A lone glutamine sits on a helix at the site we want to bind, in a surface rich in glutamates and patched with hydrophobic side chains. It belongs to our target, a DUF2283 domain-containing protein from Cyanobacteriota.

Target sequence: MKINYNSIEKTAYIELFSSEIIESEEVTSGIVYDFDAQEKIVGIELYHIEKLSIEELKSLYQVLETREEKQQLSDFLTSLIAVQAA

Starting nanobody: QVQLVESGGGLVQAGGSLRLSCAASRRASGVFVMAWFRQAPGKEREFVAKILKLDDSTTYGDSVKGRFTISRDKGKNTVYLQMDSLKPEDTAVYYCAADYIDSEELTEEAFKYWGQGTQVTVSS

This is the structural model for those sequences.
């Protein structure tokens, strides 16, 4: 899993798989899921991250398959939440 | 989009049991929460139960606690509602609902995706 964070634009992209993105859906303001031809989530786009609630950020966990991916997301979100609280 | 289809509704005598199923489209593999609501004639939709996909934690409406059980099929996008000790007051259209976000609110506004509903009628 690859996470690309842009601290200036307050955006992030989480690449779950390198499959071709066929369709995207904004599931709530600031979170977009990217789907491949099999309707599998292959990427997650985050924007206006400073405005996302903790519940919205926690919702990202159910798309992850491995404990290592969940830990990577937790480390990223913890770092991000600490910055926003400052 | 997430598509939800309820099944298992019908006519049942008071004191009886019924099991509802909600089949979700493949798009629903990413939803965080699935829930059941119901709507009796002349009333607003009422929260019945919800289940979080991450850890299977559940929440129930006060009127159904101890009688209804929500569960899901791990690996399939299917959620169930086991309804035991049914009462005439449980007569309603039952709706499956889902969202990618658990807002912790137990209202219909907290859910983006809805099924068509299945009728449950409990006769006295």
């Amino acid at each position: 899993m690859k996470i690309n964070y842009n601290s200036i634009e307050k955006t992030a992209y989480i690449e779950l798989f390198s499959s071709e993105i066929i369709e995207s859906e904004e599931v709530t303001s600031g979170i977009v899921y990217d789907f491949d031809a099999q309707e599998k989530i292959v990427g997650i786009e985050l924007y206006h991250i400073e405005k996302l609630s903790i519940e919205e950020l926690k919702s990202l966990y159910q798309v992850l398959e491995t404990r290592e991916e969940k830990q990577q997301l937790s480390d990223f979100l913890t770092s991000l939440i600490a910055v926003q609280a400052a | 989009q997430v598509q939800l289809v309820e099944s298992g509704g019908g006519l049942v005598q008071a004191g009886g049991s019924l099991r509802l199923s909600c089949a979700a489209s493949r798009r629903a593999s990413g939803v965080f929460v699935m829930a059941w609501f119901r709507q009796a004639p002349g009333k607003e939709r009422e929260f019945v139960a919800k289940i979080l996909k991450l850890d299977d934690s559940t929440t129930y409406g006060d009127s159904v606690k101890g009688r209804f059980t929500i569960s899901r099929d791990k690996g399939k996008n299917t959620v169930y509602l086991q309804m035991d000790s049914l009462k005439p007051e449980d007569t309603a259209v039952y709706y499956c609902a889902a969202d990618y976000i658990d807002s912790e609110e137990l209202t219909e506004e907290a859910f983006k995706y809805w099924g068509q509903g299945t009728q449950v009628t409990v006769s006295s």

Every structure and binding verdict here comes from computation, not experiment. Residues are numbered sequentially along each chain, not by an antibody scheme. Each candidate makes swaps in the baseline, the best binder so far, and is judged against it.

At the start, the binder's CDR1 loop reaches that glutamine, Gln62, and the target's acidic Glu23, Glu25 and Glu39. CDR3 lies against target Val27, Thr28 and Tyr33.

## Candidate 1: CDR1 and Tyr100

With R26K, S29L, F32Y and Y100A, predicted binding deteriorates. Binder Tyr100 rests against target Val27 and Tyr33, and alanine removes its ring. That is a plausible cost, but four swaps and no reliably placed complex leave the cause open.

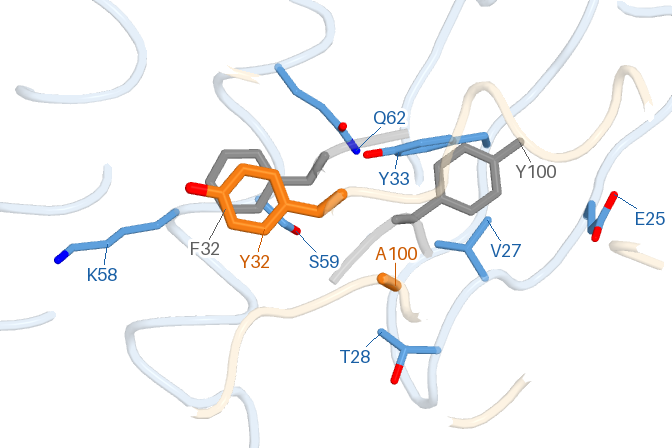
Y100A and F32Y near target Val27, Tyr33, Ser59 and Gln62, with old side chains gray, new ones orange and target residues blue. Here and below, any dashes link polar atoms that lie close in one sampled model; the discussion ignores those that don't recur across predictions.

## Candidate 2: two polar replacements

The sequence containing G30N and Y113D is predicted to bind more loosely. In the baseline, binder Gly30 hydrogen-bonds through its backbone to target Gln62, and binder Tyr113 bonds to target Glu25. The new arrangement is uncertain, but aspartate could repel that glutamate.

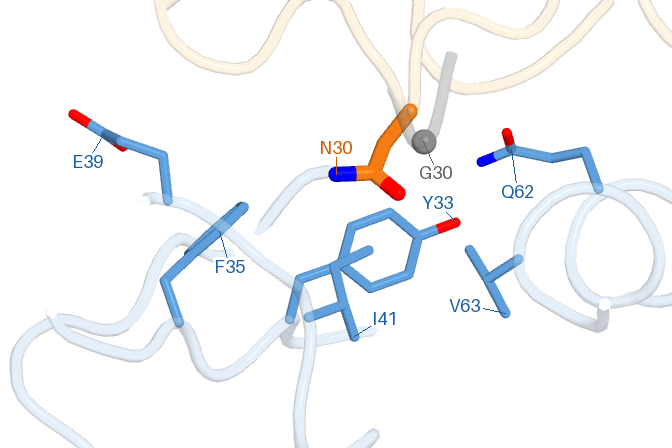
G30N among target Tyr33, Phe35, Ile41 and Gln62.

## Candidate 3: CDR1 and Asp102

Introducing R27K, S29Q, F32Y and D102W increases predicted affinity, and all four enter the baseline. Binder Asp102 only grazes target Glu55, acid beside acid, whereas tryptophan lies against it and makes a backbone hydrogen bond to target Ser59. Binder Glu104 also stops crowding Glu55 with a like charge.

In CDR1, Gln29 gains a backbone hydrogen bond to target Gln62, and Tyr32 keeps phenylalanine's contacts. Lys27 retains arginine's salt bridge to target Glu23 but loses those to Glu25 and Glu39. This comparison alone cannot credit any one swap.

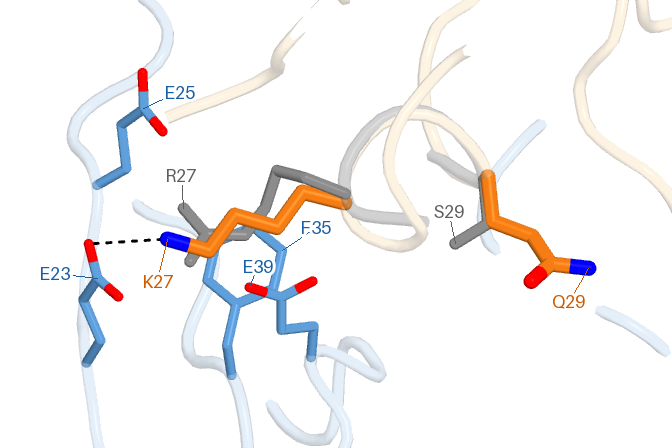
R27K and S29Q with target Glu23, Glu25, Phe35 and Glu39.

## Candidate 4: rings and arginines

The computed outcome for Q29Y, Y32R, I101F and Y113R is a large loss. These swaps disturb binder residues that contact target Gln62, Ser59, Thr28, Glu56 and Glu25. Arginine might seem suited to an acidic surface, but added positive charge does not rescue this combination, which has no dependable geometry to inspect.

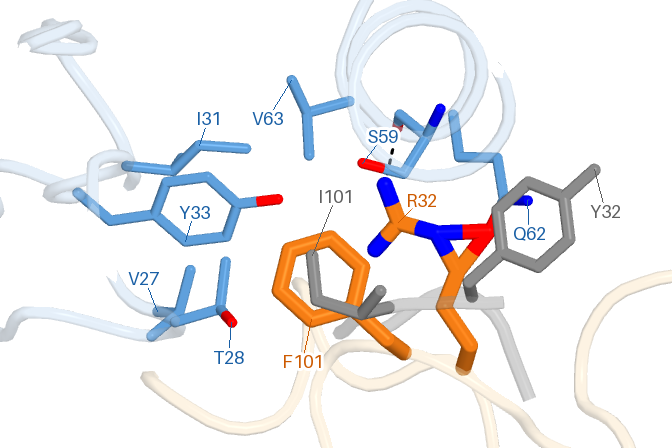
I101F and Y32R near target Val27, Thr28, Ser59 and Gln62.

## Candidate 5: neighbors in CDR3

Calculations indicate that I101V with W102D disfavors complex formation. Valine shortens the binder side chain touching target Thr28 and Glu56, while aspartate replaces the ring lying on target Glu55. The new contacts are unresolved, so either could be responsible.

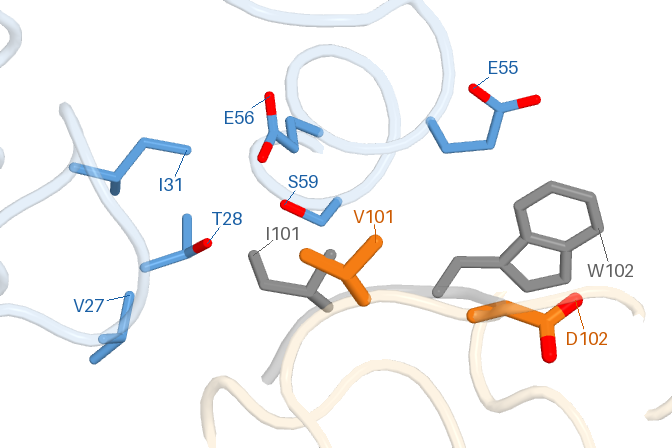
I101V and W102D beside target Thr28, Glu55, Glu56 and Ser59.

## Candidate 6: an aromatic CDR1

The predicted effect of R26Y, K27Y, G30Y and V31H is strongly detrimental. Tyrosine cannot reproduce binder Lys27's salt bridge to target Glu23, and four new rings may crowd the loop. Both explanations are inferences, since the model cannot settle on a placement.

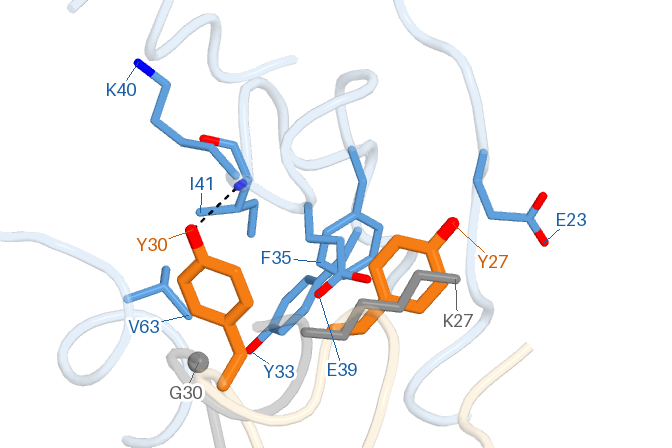
G30Y and K27Y with target Glu23, Phe35, Glu39 and Ile41.

## Candidate 7: similar chemistry, different sizes

For the K27R, G30A, Y100W and I101V variant, binding is expected to weaken. Each swap looks conservative, yet tryptophan may fit target Val27 and Tyr33 differently from tyrosine, and alanine restricts the binder's backbone more than glycine does. No trustworthy structure separates these possibilities.

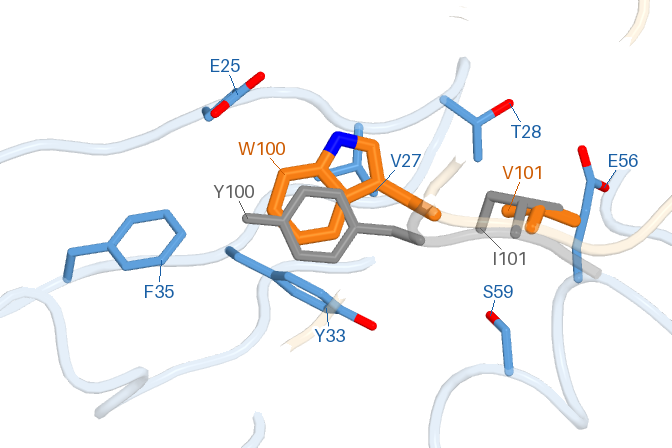
Y100W and I101V near target Val27, Thr28, Tyr33 and Glu56.

## Candidate 8: leucine and proline

The binder carrying G30L and K112P is modelled as holding the target less tightly. Binder Gly30 skims target Tyr33, Ile41, Gln62 and Val63, where leucine may lack room. Proline also removes the lysine that hydrogen-bonds to the backbone of target Glu26. Where the replacements sit is unclear.

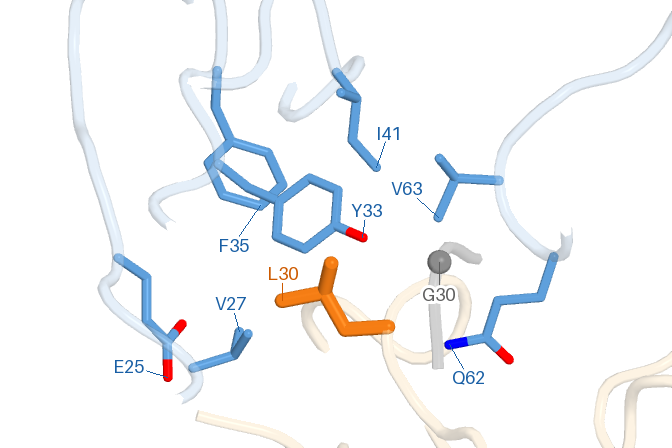
G30L among target Tyr33, Ile41, Gln62 and Val63.

## Candidate 9: position 102 alone

Introducing W102D decreases predicted affinity. This reverses one swap from candidate 3 and shows that the tryptophan contributes. The variant cannot be placed with confidence, but it likely suffers from trading a broad ring against target Glu55 for a repelling charge.

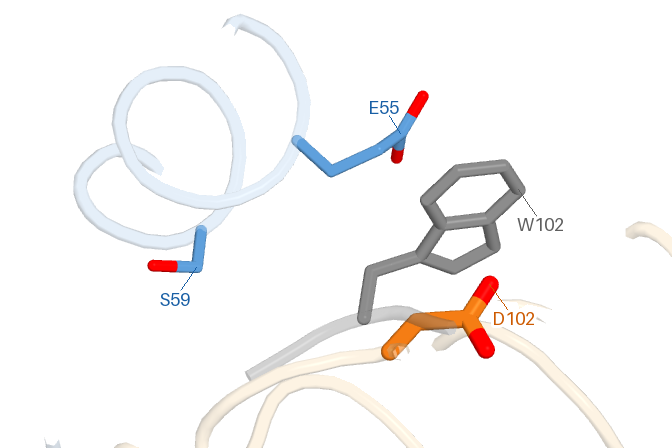
W102D beside target Glu55 and Ser59.

## Candidate 10: position 100 alone

Against the baseline, Y100T is a large predicted loss. Threonine is probably too short to cover target Val27 and Tyr33 as the binder's tyrosine does. Its own contacts are uncertain, but this single swap establishes how much the model depends on Tyr100.

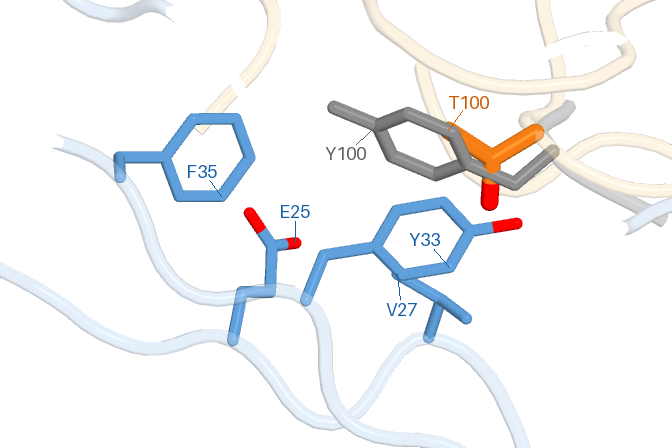
Y100T laid onto the baseline's pose, with target Glu25, Val27, Tyr33 and Phe35.

## Candidate 11: one extra carbon

Calculations indicate that V31I strongly favors complex formation, and it joins the baseline. Both valine and isoleucine only brush target Gln62, so direct contact does not explain the gain.

Nearby, binder Arg26 gains a salt bridge to target Glu23, and binder Lys27 gains one to Glu25 while losing its packing against Glu39. Binder Gln29 now hydrogen-bonds to the backbone of target Ile41. The larger side chain may help by repositioning CDR1.

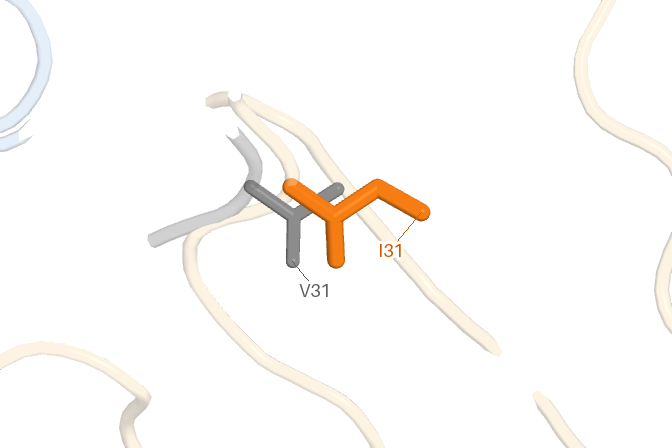
V31I, with no target residue close enough to draw.

## Candidate 12: two lysines

The predicted effect of K53L and K112R is about neutral, so neither is kept. Binder position 53, in CDR2, hardly reaches target Gln62 with either side chain. At binder position 112, the hydrogen bond moves from the backbone of target Glu26 to that of Val27. New backbone bonds from binder Ile31 and Leu54 to Gln62 bring no clear benefit.

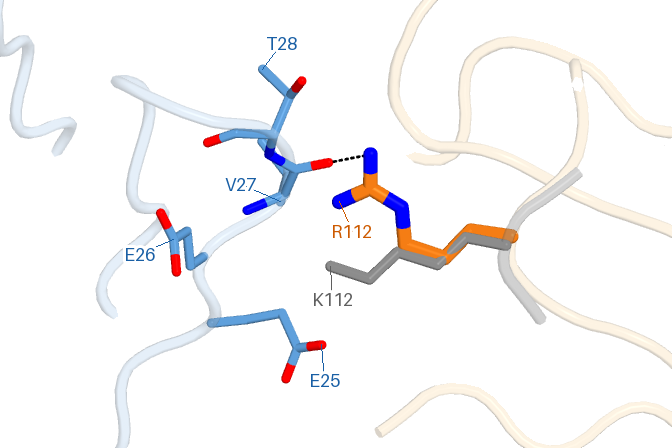
K112R alongside target Glu25, Glu26, Val27 and Thr28.

## Candidate 13: trimming CDR3

With I101V and E104G, predicted binding improves, and both are carried forward. Binder Val101 keeps isoleucine's contacts with target Thr28 and Glu56 but leaves Glu55, which gains a hydrogen bond from binder Tyr32. Binder Lys27 adds a backbone bond to target Glu39, although other contacts lapse, including the bridge from binder Arg26 to target Glu23.

Neither residue at binder position 104 touches the target steadily, but removing an acid may ease repulsion. The two swaps cannot be credited separately.

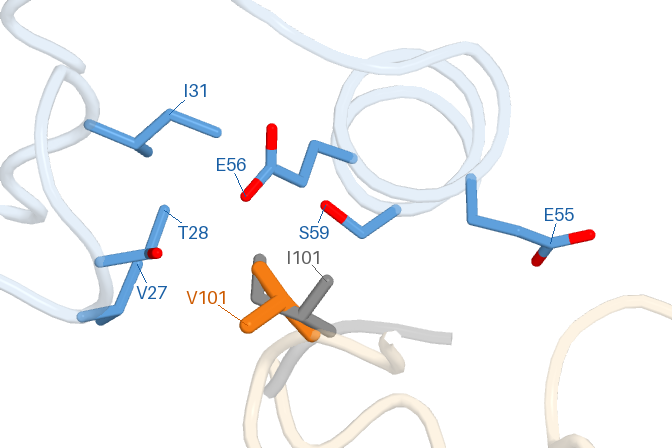
I101V near target Thr28, Glu55 and Glu56.

## Candidate 14: two tyrosines

The sequence containing Y100P and Y113G is predicted to bind far more loosely. Binder Pro100 still touches target Val27 but loses Tyr33, and binder Gly113 has no side chain to bond with target Glu25. Binder Lys27 also loses its hold on target Glu39, suggesting that the disturbance spreads to CDR1.

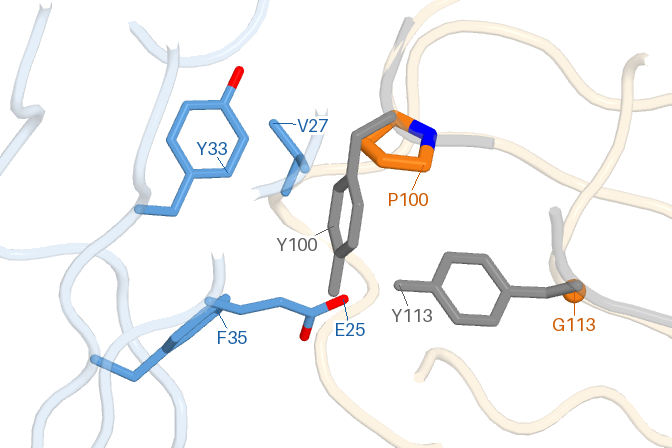
Y100P and Y113G with target Glu25, Val27, Tyr33 and Phe35.

## Candidate 15: CDR1 and CDR2

Introducing G30Y and L54P sharply decreases predicted affinity. Binder Tyr30 gives up glycine's bond to target Gln62, though it reaches Phe35, Lys40, Ile41 and Val63 and bonds to Ile41's backbone. Meanwhile, binder Gln29 loses its own grip on Ile41, and proline forfeits binder Leu54's packing against target Tyr61 and Gln62. The new contacts may come at the expense of more useful ones.

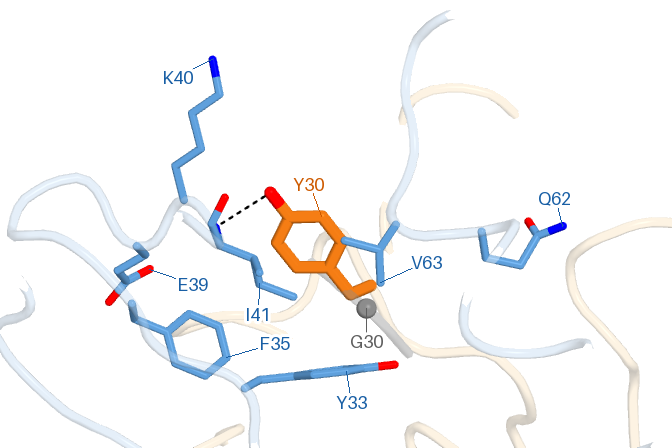
G30Y among target Phe35, Lys40, Ile41 and Val63.

## Candidate 16: position 113 alone

The computed outcome for Y113A is a loss. Alanine cannot replace tyrosine's hydrogen bond to target Glu25, and binder Val101 slips off target Glu56. The tyrosine probably supplies a useful polar contact and may also steady CDR3.

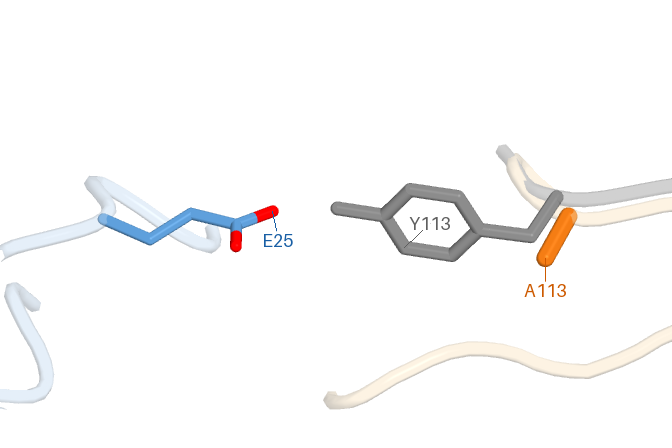
Y113A beside target Glu25.

## Candidate 17: position 112 alone

Calculations indicate that K112R is roughly neutral, and the baseline keeps lysine. Arginine preserves the salt bridge to target Glu25 and adds hydrogen bonds to the backbones of Glu26 and Val27, while binder Val101 loses contact with target Glu56. The shared positive charge may matter more than the extra bonds.

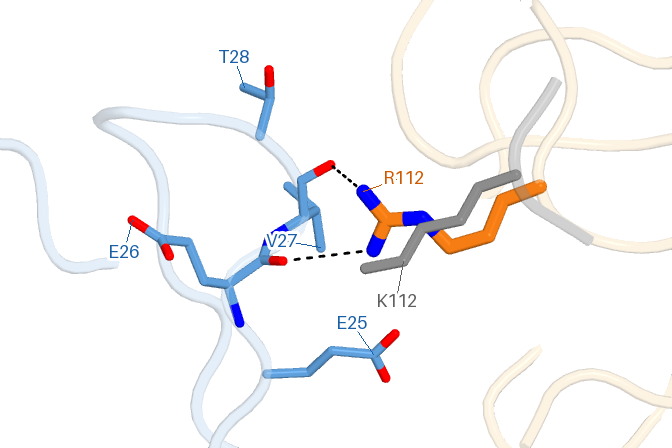
K112R with target Glu25, Glu26, Val27 and Thr28.

## Candidate 18: position 99 alone

The predicted effect of D99T is detrimental. Binder Asp99 only grazes target Val27, and threonine makes no stable contact, so the direct change explains little. Binder Arg26 and Lys27 both lose bonds to target Glu39, hinting that the aspartate helps organize the loops.

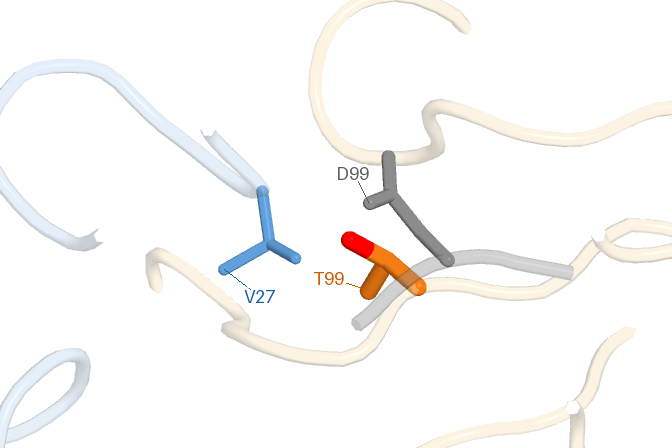
D99T near target Val27.

## What this target wants

The best design is candidate 13, predicted to bind far better than the starting nanobody. It carries R27K, S29Q, V31I, F32Y, I101V, D102W and E104G.

Final sequence: QVQLVESGGGLVQAGGSLRLSCAASRKAQGIYVMAWFRQAPGKEREFVAKILKLDDSTTYGDSVKGRFTISRDKGKNTVYLQMDSLKPEDTAVYYCAADYVWSGELTEEAFKYWGQGTQVTVSS

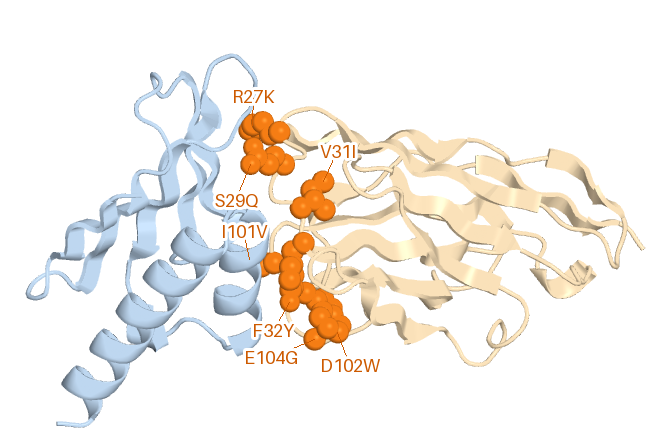
The whole final complex, with the target pale blue, the binder pale orange and side chains that differ from the start as orange spheres.

The modelled interface is only moderately confident. Within it, the predictions favor three aromatic residues in CDR3, each supported by a single swap: Tyr100 against target Val27 and Tyr33, Trp102 against target Glu55, and Tyr113 bonded to target Glu25. They also favor isoleucine over valine at binder position 31, apparently for loop shape.

Positive side chains at binder positions 26, 27 and 112 meet the target's glutamates, with lysine and arginine serving about equally at 112. Binder Gln29 and Tyr32 add hydrogen bonds, and Leu54 and Val101 add aliphatic packing, though none of these four is tested alone.

The predictions argue against shrinking the CDR3 aromatics or putting an acid at binder position 102. They also suggest keeping binder Gly30, since every candidate replacing it loses, albeit always alongside other swaps. Finally, avoid stripping acids indiscriminately: even against this acidic site, the binder is predicted to do better with Asp99 than with threonine.